Reshaping a minibinder for a Saprospirales DUF4843 protein

The target is a DUF4843 domain-containing protein from a Saprospirales bacterium. The site addressed here is made of beta strands, a loop rich in hydrophobic side chains and a short stretch of helix.

Target sequence: MKIRLNQLSVLFATIGSLLLFLGCSKDEEPRFRMSVEVFVSFPAEFNTVATHTIELFSLPNFINTRLAQNSMTADQVTSIVAGRGQIIPVSPNVQYQLINNVVVNVSSVDNDDLNEMYYNDFIEFDHNGSLELLSSISELKDIMLDGVFDLQVKYNLRQSLLTETEHKLRFDLLIFD

Starting minibinder, 79 residues: MRYPANGSAREVRLPDGTLLLAYVNAVRVSDDDDDDEDTTYAVQLVFINEDTGERRSYLINVPSEEAAEALVDFIRSLQ

Folding the sequences together gives this model.
Amino acid sequence: MKIRLNQLSVLFATIGSLLLFLGCSKDEEPRFRMSVEVFVSFPAEFNTVATHTIELFSLPNFINTRLAQNSMTADQVTSIVAGRGQIIPVSPNVQYQLINNVVVNVSSVDNDDLNEMYYNDFIEFDHNGSLELLSSISELKDIMLDGVFDLQVKYNLRQSLLTETEHKLRFDLLIFD
Amino acid sequence: MRYPANGSAREVRLPDGTLLLAYVNAVRVSDDDDDDEDTTYAVQLVFINEDTGERRSYLINVPSEEAAEALVDFIRSLQ
């Protein structure tokens, strides 16, 4: 039985391709994760045409504490991106299906351009429970390393919101070295 | 302007006639989930000068989520 050179070349290329796949998986693991949760009040609102905006200012993220706990300095951070994000009802009888779409933006004093952190382009008409948000996978490093950030929620209504309701915005930050 | 849209926001008039917008919030930061002993809880007070846009915030670290909620409720109950 003879081993042909072409068969060895195919085997070598196959093994090389598998090694490349193994290398790619290590790039997706953050050094650590942190979760931030803040209250957001959605006011009563009867205008279903305009885009509405909620602003929260000067929110602490406590990232310097978490960096120290993970034996990191700010200089070692290569990237920060948003992981899982949710809007969670606190008030009873919240109906997120009355909202059509949501965008969550962030900025800071030193980085005052708004960066999109999350979106949900279309909330299902039969939505129930907490509202999951999709990460825009924007680079948040410079904003979040300031330690204090501003948050903006933009939304469009499908129907009027008859009462003010309380919510929590919970989001994960993935910190890469 | 409906801003901020925090339900606790209210106007405060200073003796010199300055008008501030004031509100309270709570912030919770943890490693992963709700059960971390290293979780940070803070209550934030925000004051915004409506004429200049200048803002100041003050943080009160508290030992638990229950303490944060109680302090927020207390502050919101004033006047």
């Amino acid at each position: 039985m003879k081993i042909r050179l072409n068969q060895l070349s195919v085997l070598f290329a196959t093994i090389g391709s598998l090694l490349l796949f193994l290398g790619c998986s290590k790039d997706e693991e953050p050094r650590f994760r942190m979760s931030v949760e803040v209250f957001v009040s959605f006011p009563a609102e009867f205008n279903t045409v305009a885009t509405h905006t909620i602003e929260l200012f000067s929110l602490p993220n406590f990232i310097n504490t978490r960096l120290a706990q993970n034996s990191m300095t700010a200089d070692q951070v290569t990237s920060i991106v948003a992981g899982r994000g949710q809007i969670i009802p606190v008030s009873p009888n919240v109906q997120y299906q009355l909202i059509n779409n949501v965008v969550v933006n962030v900025s800071s004093v030193d980085n005052d351009d708004l960066n999109e952190m999350y979106y949900n382009d279309f909330i299902e008409f039969d939505h129930n429970g907490s509202l999951e948000l999709l990460s825009s996978i924007s680079e948040l490093k410079d904003i979040m390393l300031d330690g204090v950030f501003d948050l903006q929620v933009k939304y469009n209504l499908r129907q009027s919101l008859l009462t003010e309701t309380e919510h929590k915005l919970r989001f994960d930050l993935l910190i890469f070295d | 302007m409906r801003y901020p849209a925090n339900g606790s926001a209210r106007e405060v008039r200073l003796p010199d006639g300055t008008l501030l917008l004031a509100y309270v919030n709570a912030v919770r930061v943890s490693d992963d989930d709700d059960d971390d002993e290293d979780t940070t809880y803070a209550v934030q007070l925000v004051f915004i000068n409506e004429d200049t846009g200048e803002r100041r915030s003050y943080l009160i670290n508290v030992p638990s989520e229950e303490a944060a909620e109680a302090l927020v409720d207390f502050i919101r109950s004033l006047q």

All structures and outcomes here are computed predictions, and none has been measured in a laboratory.

In the starting model, the binder's second strand pairs with a target strand, through backbone hydrogen bonds from R28 and S30 to target E37 and S35. Side chains from the binder's sheet cover target F39, F57, P60 and F62, while binder D31, R55 and E65 form salt bridges with target R66, D150 and K168. Each mutant is made from, and compared with, the best design so far, called the parent. Residues belong to the binder unless marked as the target's.

Carrying T40L, the modelled complex appears less stable than the parent's. On the third strand, threonine rests against target F62, and leucine keeps that contact while reaching target T65. However, V29 and D38 lose their backbone hydrogen bonds to target R66, which may cost more than the extra packing returns.

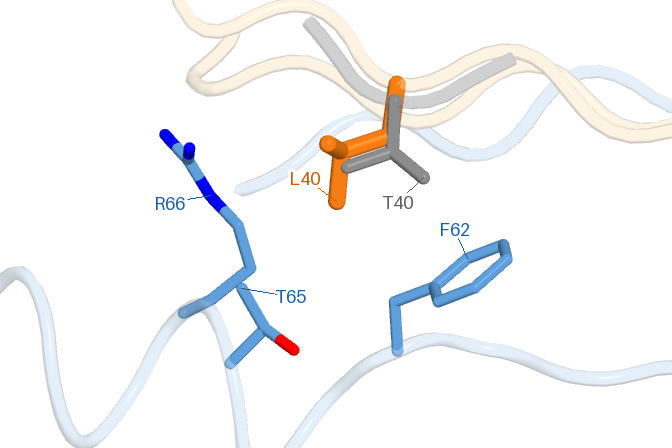
T40L beside target F62, T65 and R66, with the old side chain in gray, the new one in orange and target residues in blue. The close-ups each come from a single predicted structure, whose polar contacts are dashed; the description keeps to bonds found in a majority of the models.

The A42S mutant is predicted to bind worse and is dropped. Both side chains meet target F62 from the third strand, but serine brings a hydroxyl to a nonpolar ring, probably a poor substitute for water. Farther away, Y3 loses contact with target F57.

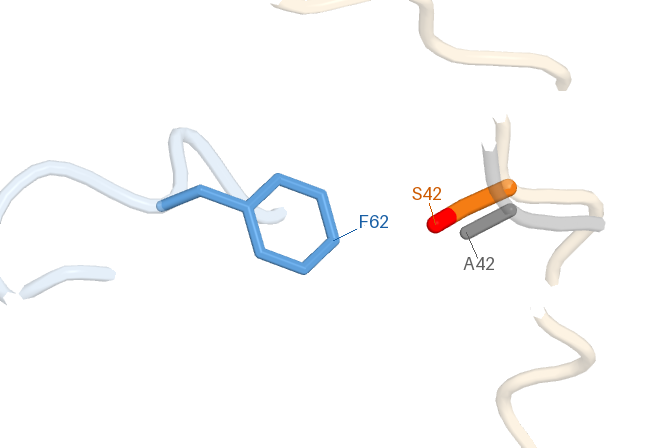
A42S next to target F62.

As a result of D31F, predicted affinity decreases. This loop aspartate pairs with target R66, whereas phenylalanine lies against target F32, R66 and Q69. The broader contact apparently fails to make up for the salt bridge, and Y3 again leaves target F57.

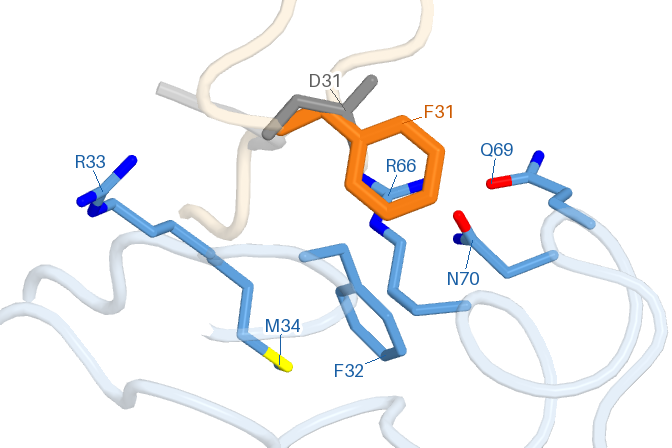
D31F with nearby target residues, including F32, R66 and Q69.

With D38Y+Q44A, the complex is predicted to be less stable. In the loop, tyrosine leans on target R66 where aspartate made a backbone hydrogen bond. On the third strand, alanine gives up glutamine's hydrogen bonds to the backbone of target F57 and S58 and hardly reaches the surface. The binder also shifts, and neither replacement can be blamed alone.

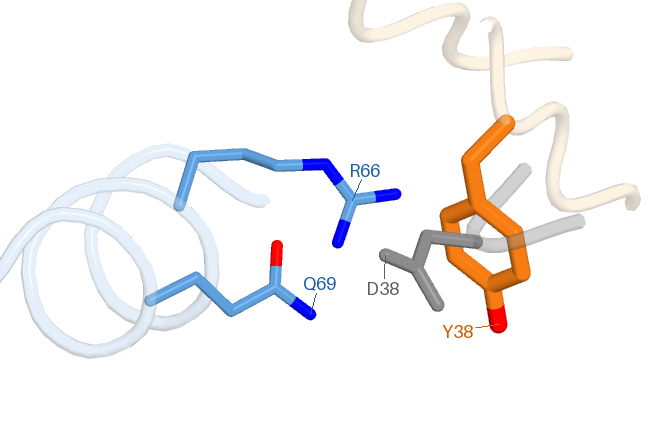
D38Y beside target R66 and Q69.

The D31Y mutant is set aside, with weaker computed binding. Tyrosine contacts target F32 and R66 and hydrogen-bonds to target N70, while T40 gains a bond to target R66. Yet both aromatic replacements at this position remove the salt bridge and the Y3 contact with target F57, suggesting that the charge is worth more here than a ring.

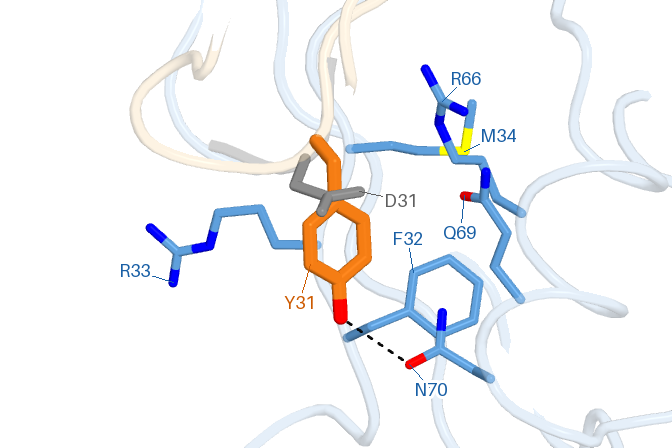
D31Y with nearby target residues, including F32, R66 and N70.

As a result of D33P, predicted affinity increases, and this mutant becomes the parent. The loop aspartate has no lasting partner on the target, but proline settles against target S35 and R170. R55 gains a hydrogen bond to target S58, and R28 no longer sits near the like charge of target R170. Proline restricts the backbone, so it may help by ordering the loop as well as by packing.

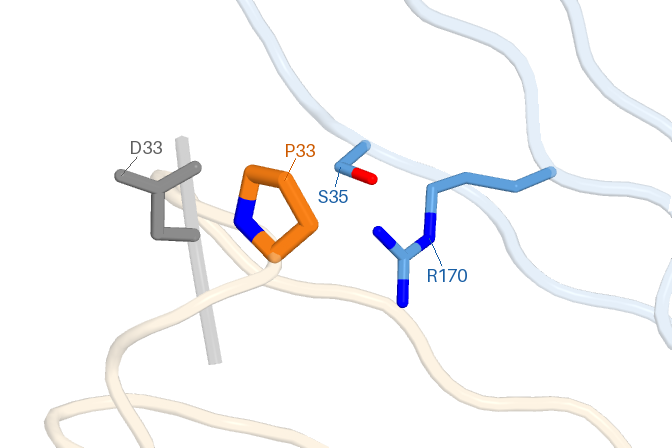
D33P beside target S35 and R170.

Carrying P33D+Q44S, the modelled complex appears about as stable as the parent's, and the parent stays. Restoring aspartate removes the proline's contacts, while serine preserves glutamine's hydrogen bond to the backbone of target S58. New contacts, from V29 to target N61 and from D32 to target R33, may offset the loss.

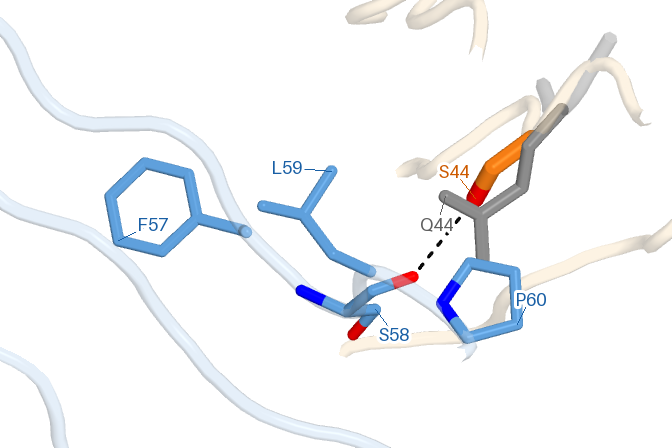
Q44S alongside target F57, S58, L59 and P60.

The V46I mutant brings no real gain or loss in predicted binding and is not retained. Valine on the third strand only grazes target F57 and S58, and isoleucine, one carbon larger, still only grazes target F57. An added contact between V27 and target V38 makes no evident difference.

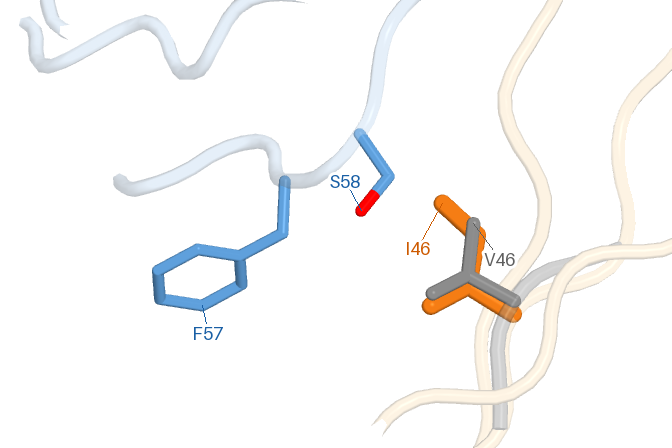
V46I near target F57 and S58.

After A26K+V27T, predicted affinity holds, but the binder docks differently. In the parent, these second-strand positions meet target F39 and P60. Now K26 pairs its backbone with target E55 and lies on target F57, while T27 meets target P43 and I54. A similar outcome can thus conceal a different interface. The parent is unchanged.

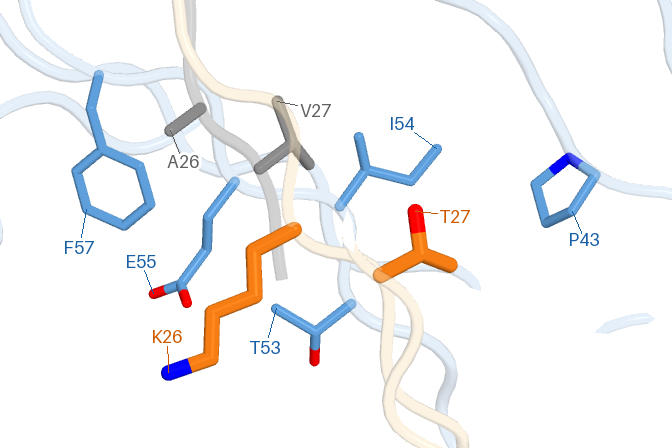
A26K+V27T near target P43, I54, E55 and F57, with the old binder overlaid on the new pose.

With G7A+N25Q, the computed complex appears far less stable. In the parent, loop residue G7 skims target S41 and E164, and N25 on the second strand bonds to the backbone of target F57 and touches target L59. Both replacements add bulk, but the mutant cannot be placed reliably on the target, so there are no new contacts to explain the loss.

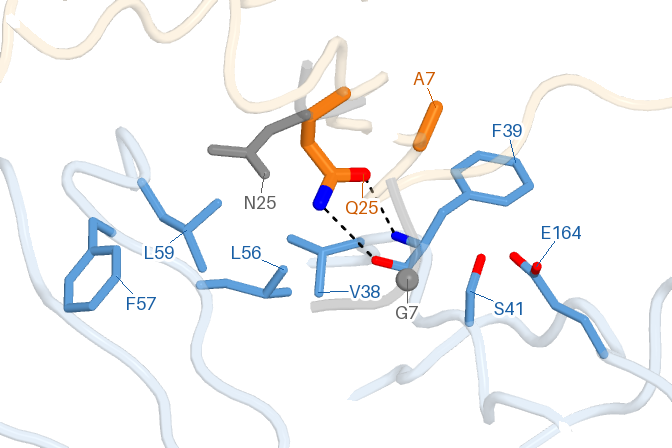
G7A+N25Q with target residues including S41, F57, L59 and E164.

The A42F mutant is dropped, as it is predicted to bind far worse. Phenylalanine still meets target F62, but T40 loses that same partner, V29 leaves target V36, and D38 loses its bond to target R66. The ring probably crowds its neighbors. Together with the serine result, this suggests a place for something both small and nonpolar.

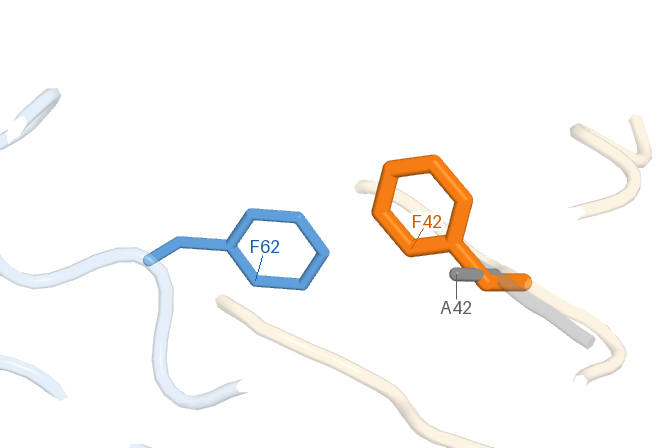
A42F next to target F62.

As a result of R55K+R76L, computed affinity decreases. On the fourth strand, lysine stays against target F57 but lacks arginine's hydrogen bond to target S58 and salt bridge to target D150. In the helix, leucine forfeits a salt bridge to target E166. Either loss could matter, and the lysine shows that keeping a charge need not keep its pairing.

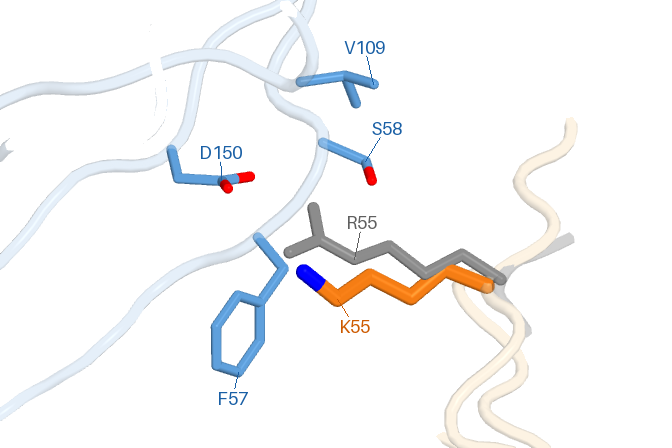
R55K among target F57, S58, V109 and D150.

Carrying Y23Q+S30G, the modelled complex appears more stable, and both second-strand replacements pass into the parent. Tyrosine simply rests on target F57, whereas glutamine touches target L56 and F57 and hydrogen-bonds to the backbone of target E55 and F57. Glycine maintains serine's backbone pairing with target S35. The glutamine amide, able to donate and accept hydrogen bonds, is a plausible source of the gain, though it is not tested alone.

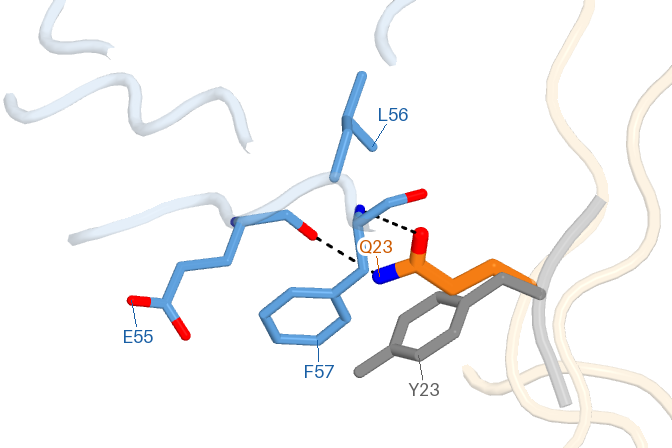
Y23Q alongside target E55, L56 and F57.

The N25L+Q44S mutant is discarded, with far weaker predicted binding. Leucine touches target L59 as asparagine did, but serine keeps only the bond to the backbone of target F57, losing glamutine's hold on target S58. The binder shifts, and its A42 and L59 come off target F62. Since Q44S was tolerated in an earlier pair, the cause may be leucine, the combination or the changed parent.

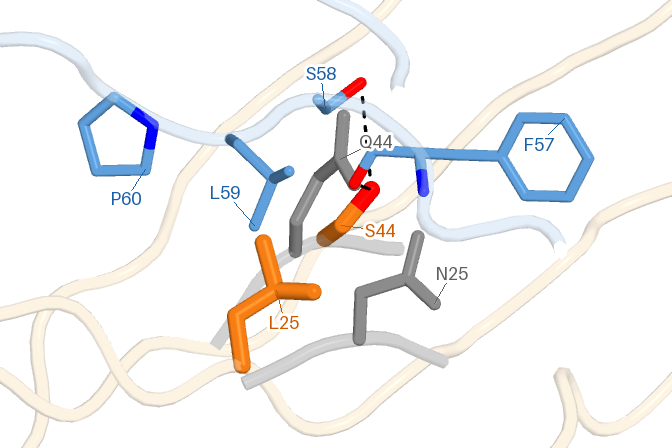
N25L+Q44S near target F57, S58, L59 and P60, with the old binder overlaid on the new pose.

Following Q23Y+Q44R, predicted affinity falls steeply. Both glutamines' bonds to the backbone around target F57 disappear, and the binder adopts another pose. There, tyrosine bonds to the backbone of target F39, and arginine bonds to target S41 and pairs with target E166. These new partners apparently cannot replace the lost anchors.

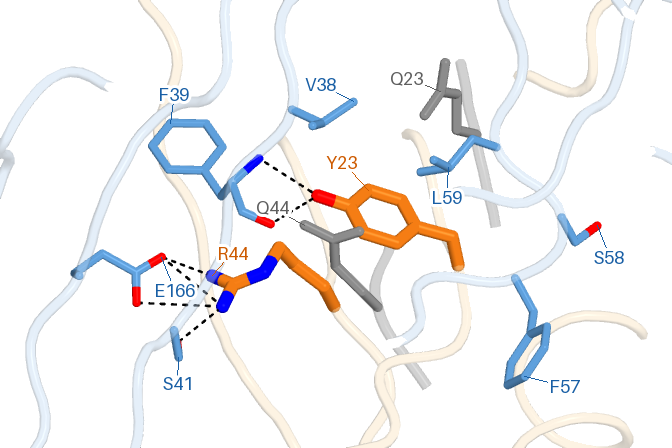
Q23Y+Q44R near target F39, S41, F57 and E166, with the old binder overlaid on the new pose.

With D38N+E69R, the complex is predicted to be more stable, making this the new parent. Asparagine keeps the backbone hydrogen bond to target R66 and adds a bond to target Q69. In the helix, glutamate scarcely reaches target F39, whereas arginine lies against it and forms a salt bridge with target E166. Reversing the charge likely suits that acidic neighbor, although either replacement may contribute.

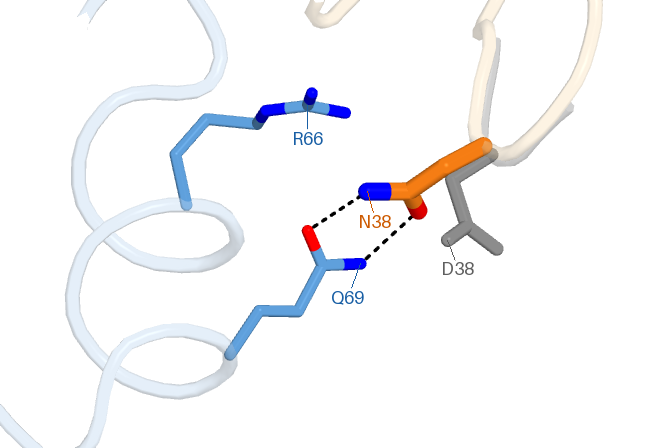
D38N beside target R66 and Q69.

The Q44Y mutant is a keeper, predicted to bind better. Tyrosine trades glutamine's bonds to the backbone of target F57 and S58 for packing across target S58, L59 and P60. Meanwhile, Y3 and L21 gain contact with target F57, and N25 bonds to the backbone of target F39. A broad ring seems to repay the lost bonds by covering the loop, something neither alanine nor arginine did in their paired mutants.

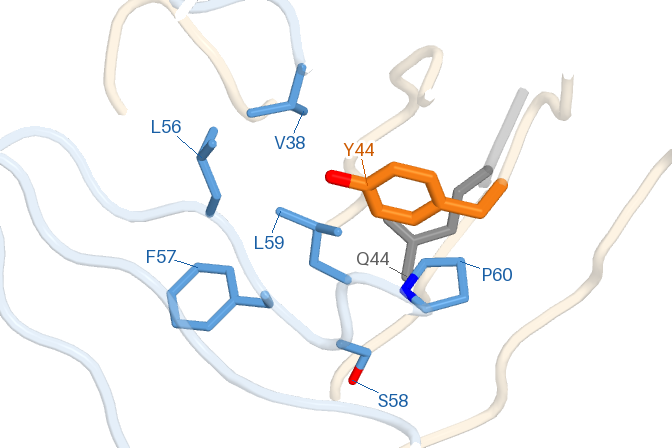
Q44Y with target residues including S58, L59 and P60.

As a result of A26F, predicted affinity decreases, so alanine stays. Both residues contact target F39, and the larger one finds no additional partner. Y3 and L21 lose target F57, and V27 loses target L59, suggesting that the ring disturbs how the sheet sits.

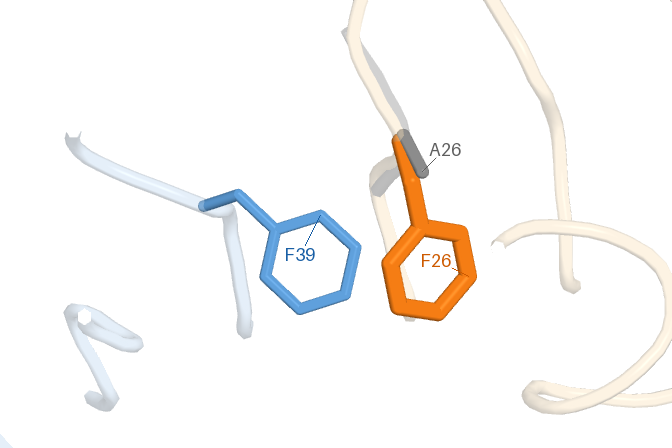
A26F next to target F39.

The best design is therefore the Q44Y mutant, which carries Y23Q+S30G+D33P+D38N+Q44Y+E69R relative to the start. It is predicted to bind far better than the starting design, with a confidently modelled interface.

Final sequence: MRYPANGSAREVRLPDGTLLLAQVNAVRVGDDPDDDENTTYAVYLVFINEDTGERRSYLINVPSEEAARALVDFIRSLQ

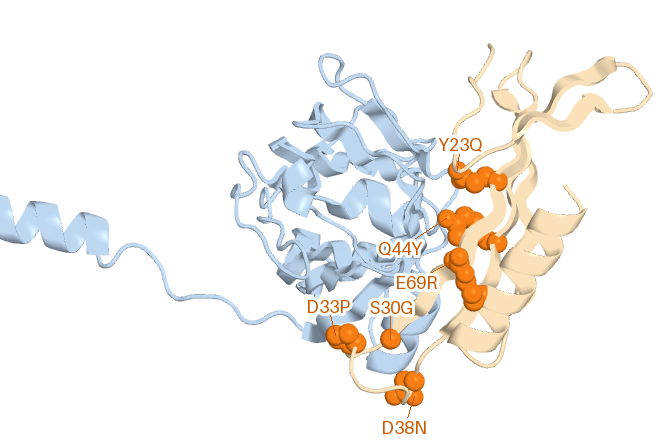
The final complex, with the target in pale blue, the binder in pale orange and side chains that differ from the start as orange spheres.

The predictions favor a binder that pairs its backbone with target S35 and E37 through positions 28 and 30, then covers the loop from target F57 to F62. Along that loop, they favor glutamine at 23 for bonding to the target backbone, tyrosine at 44 for packing, and a small nonpolar residue at 42. Alanine is also preferred to phenylalanine at 26, against target F39.

Around this center, the favored residues are aspartate at 31 for target R66 and proline at 33 against target R170. Asparagine at 38, arginine at 55 for target D150, and arginines at 69 and 76 for target E166 are supported too, though, like glutamine at 23, only by paired replacements. The models argue against bulky rings at 26 and 42, a hydroxyl at 42, and extra packing bought at the cost of polar contacts with target R66.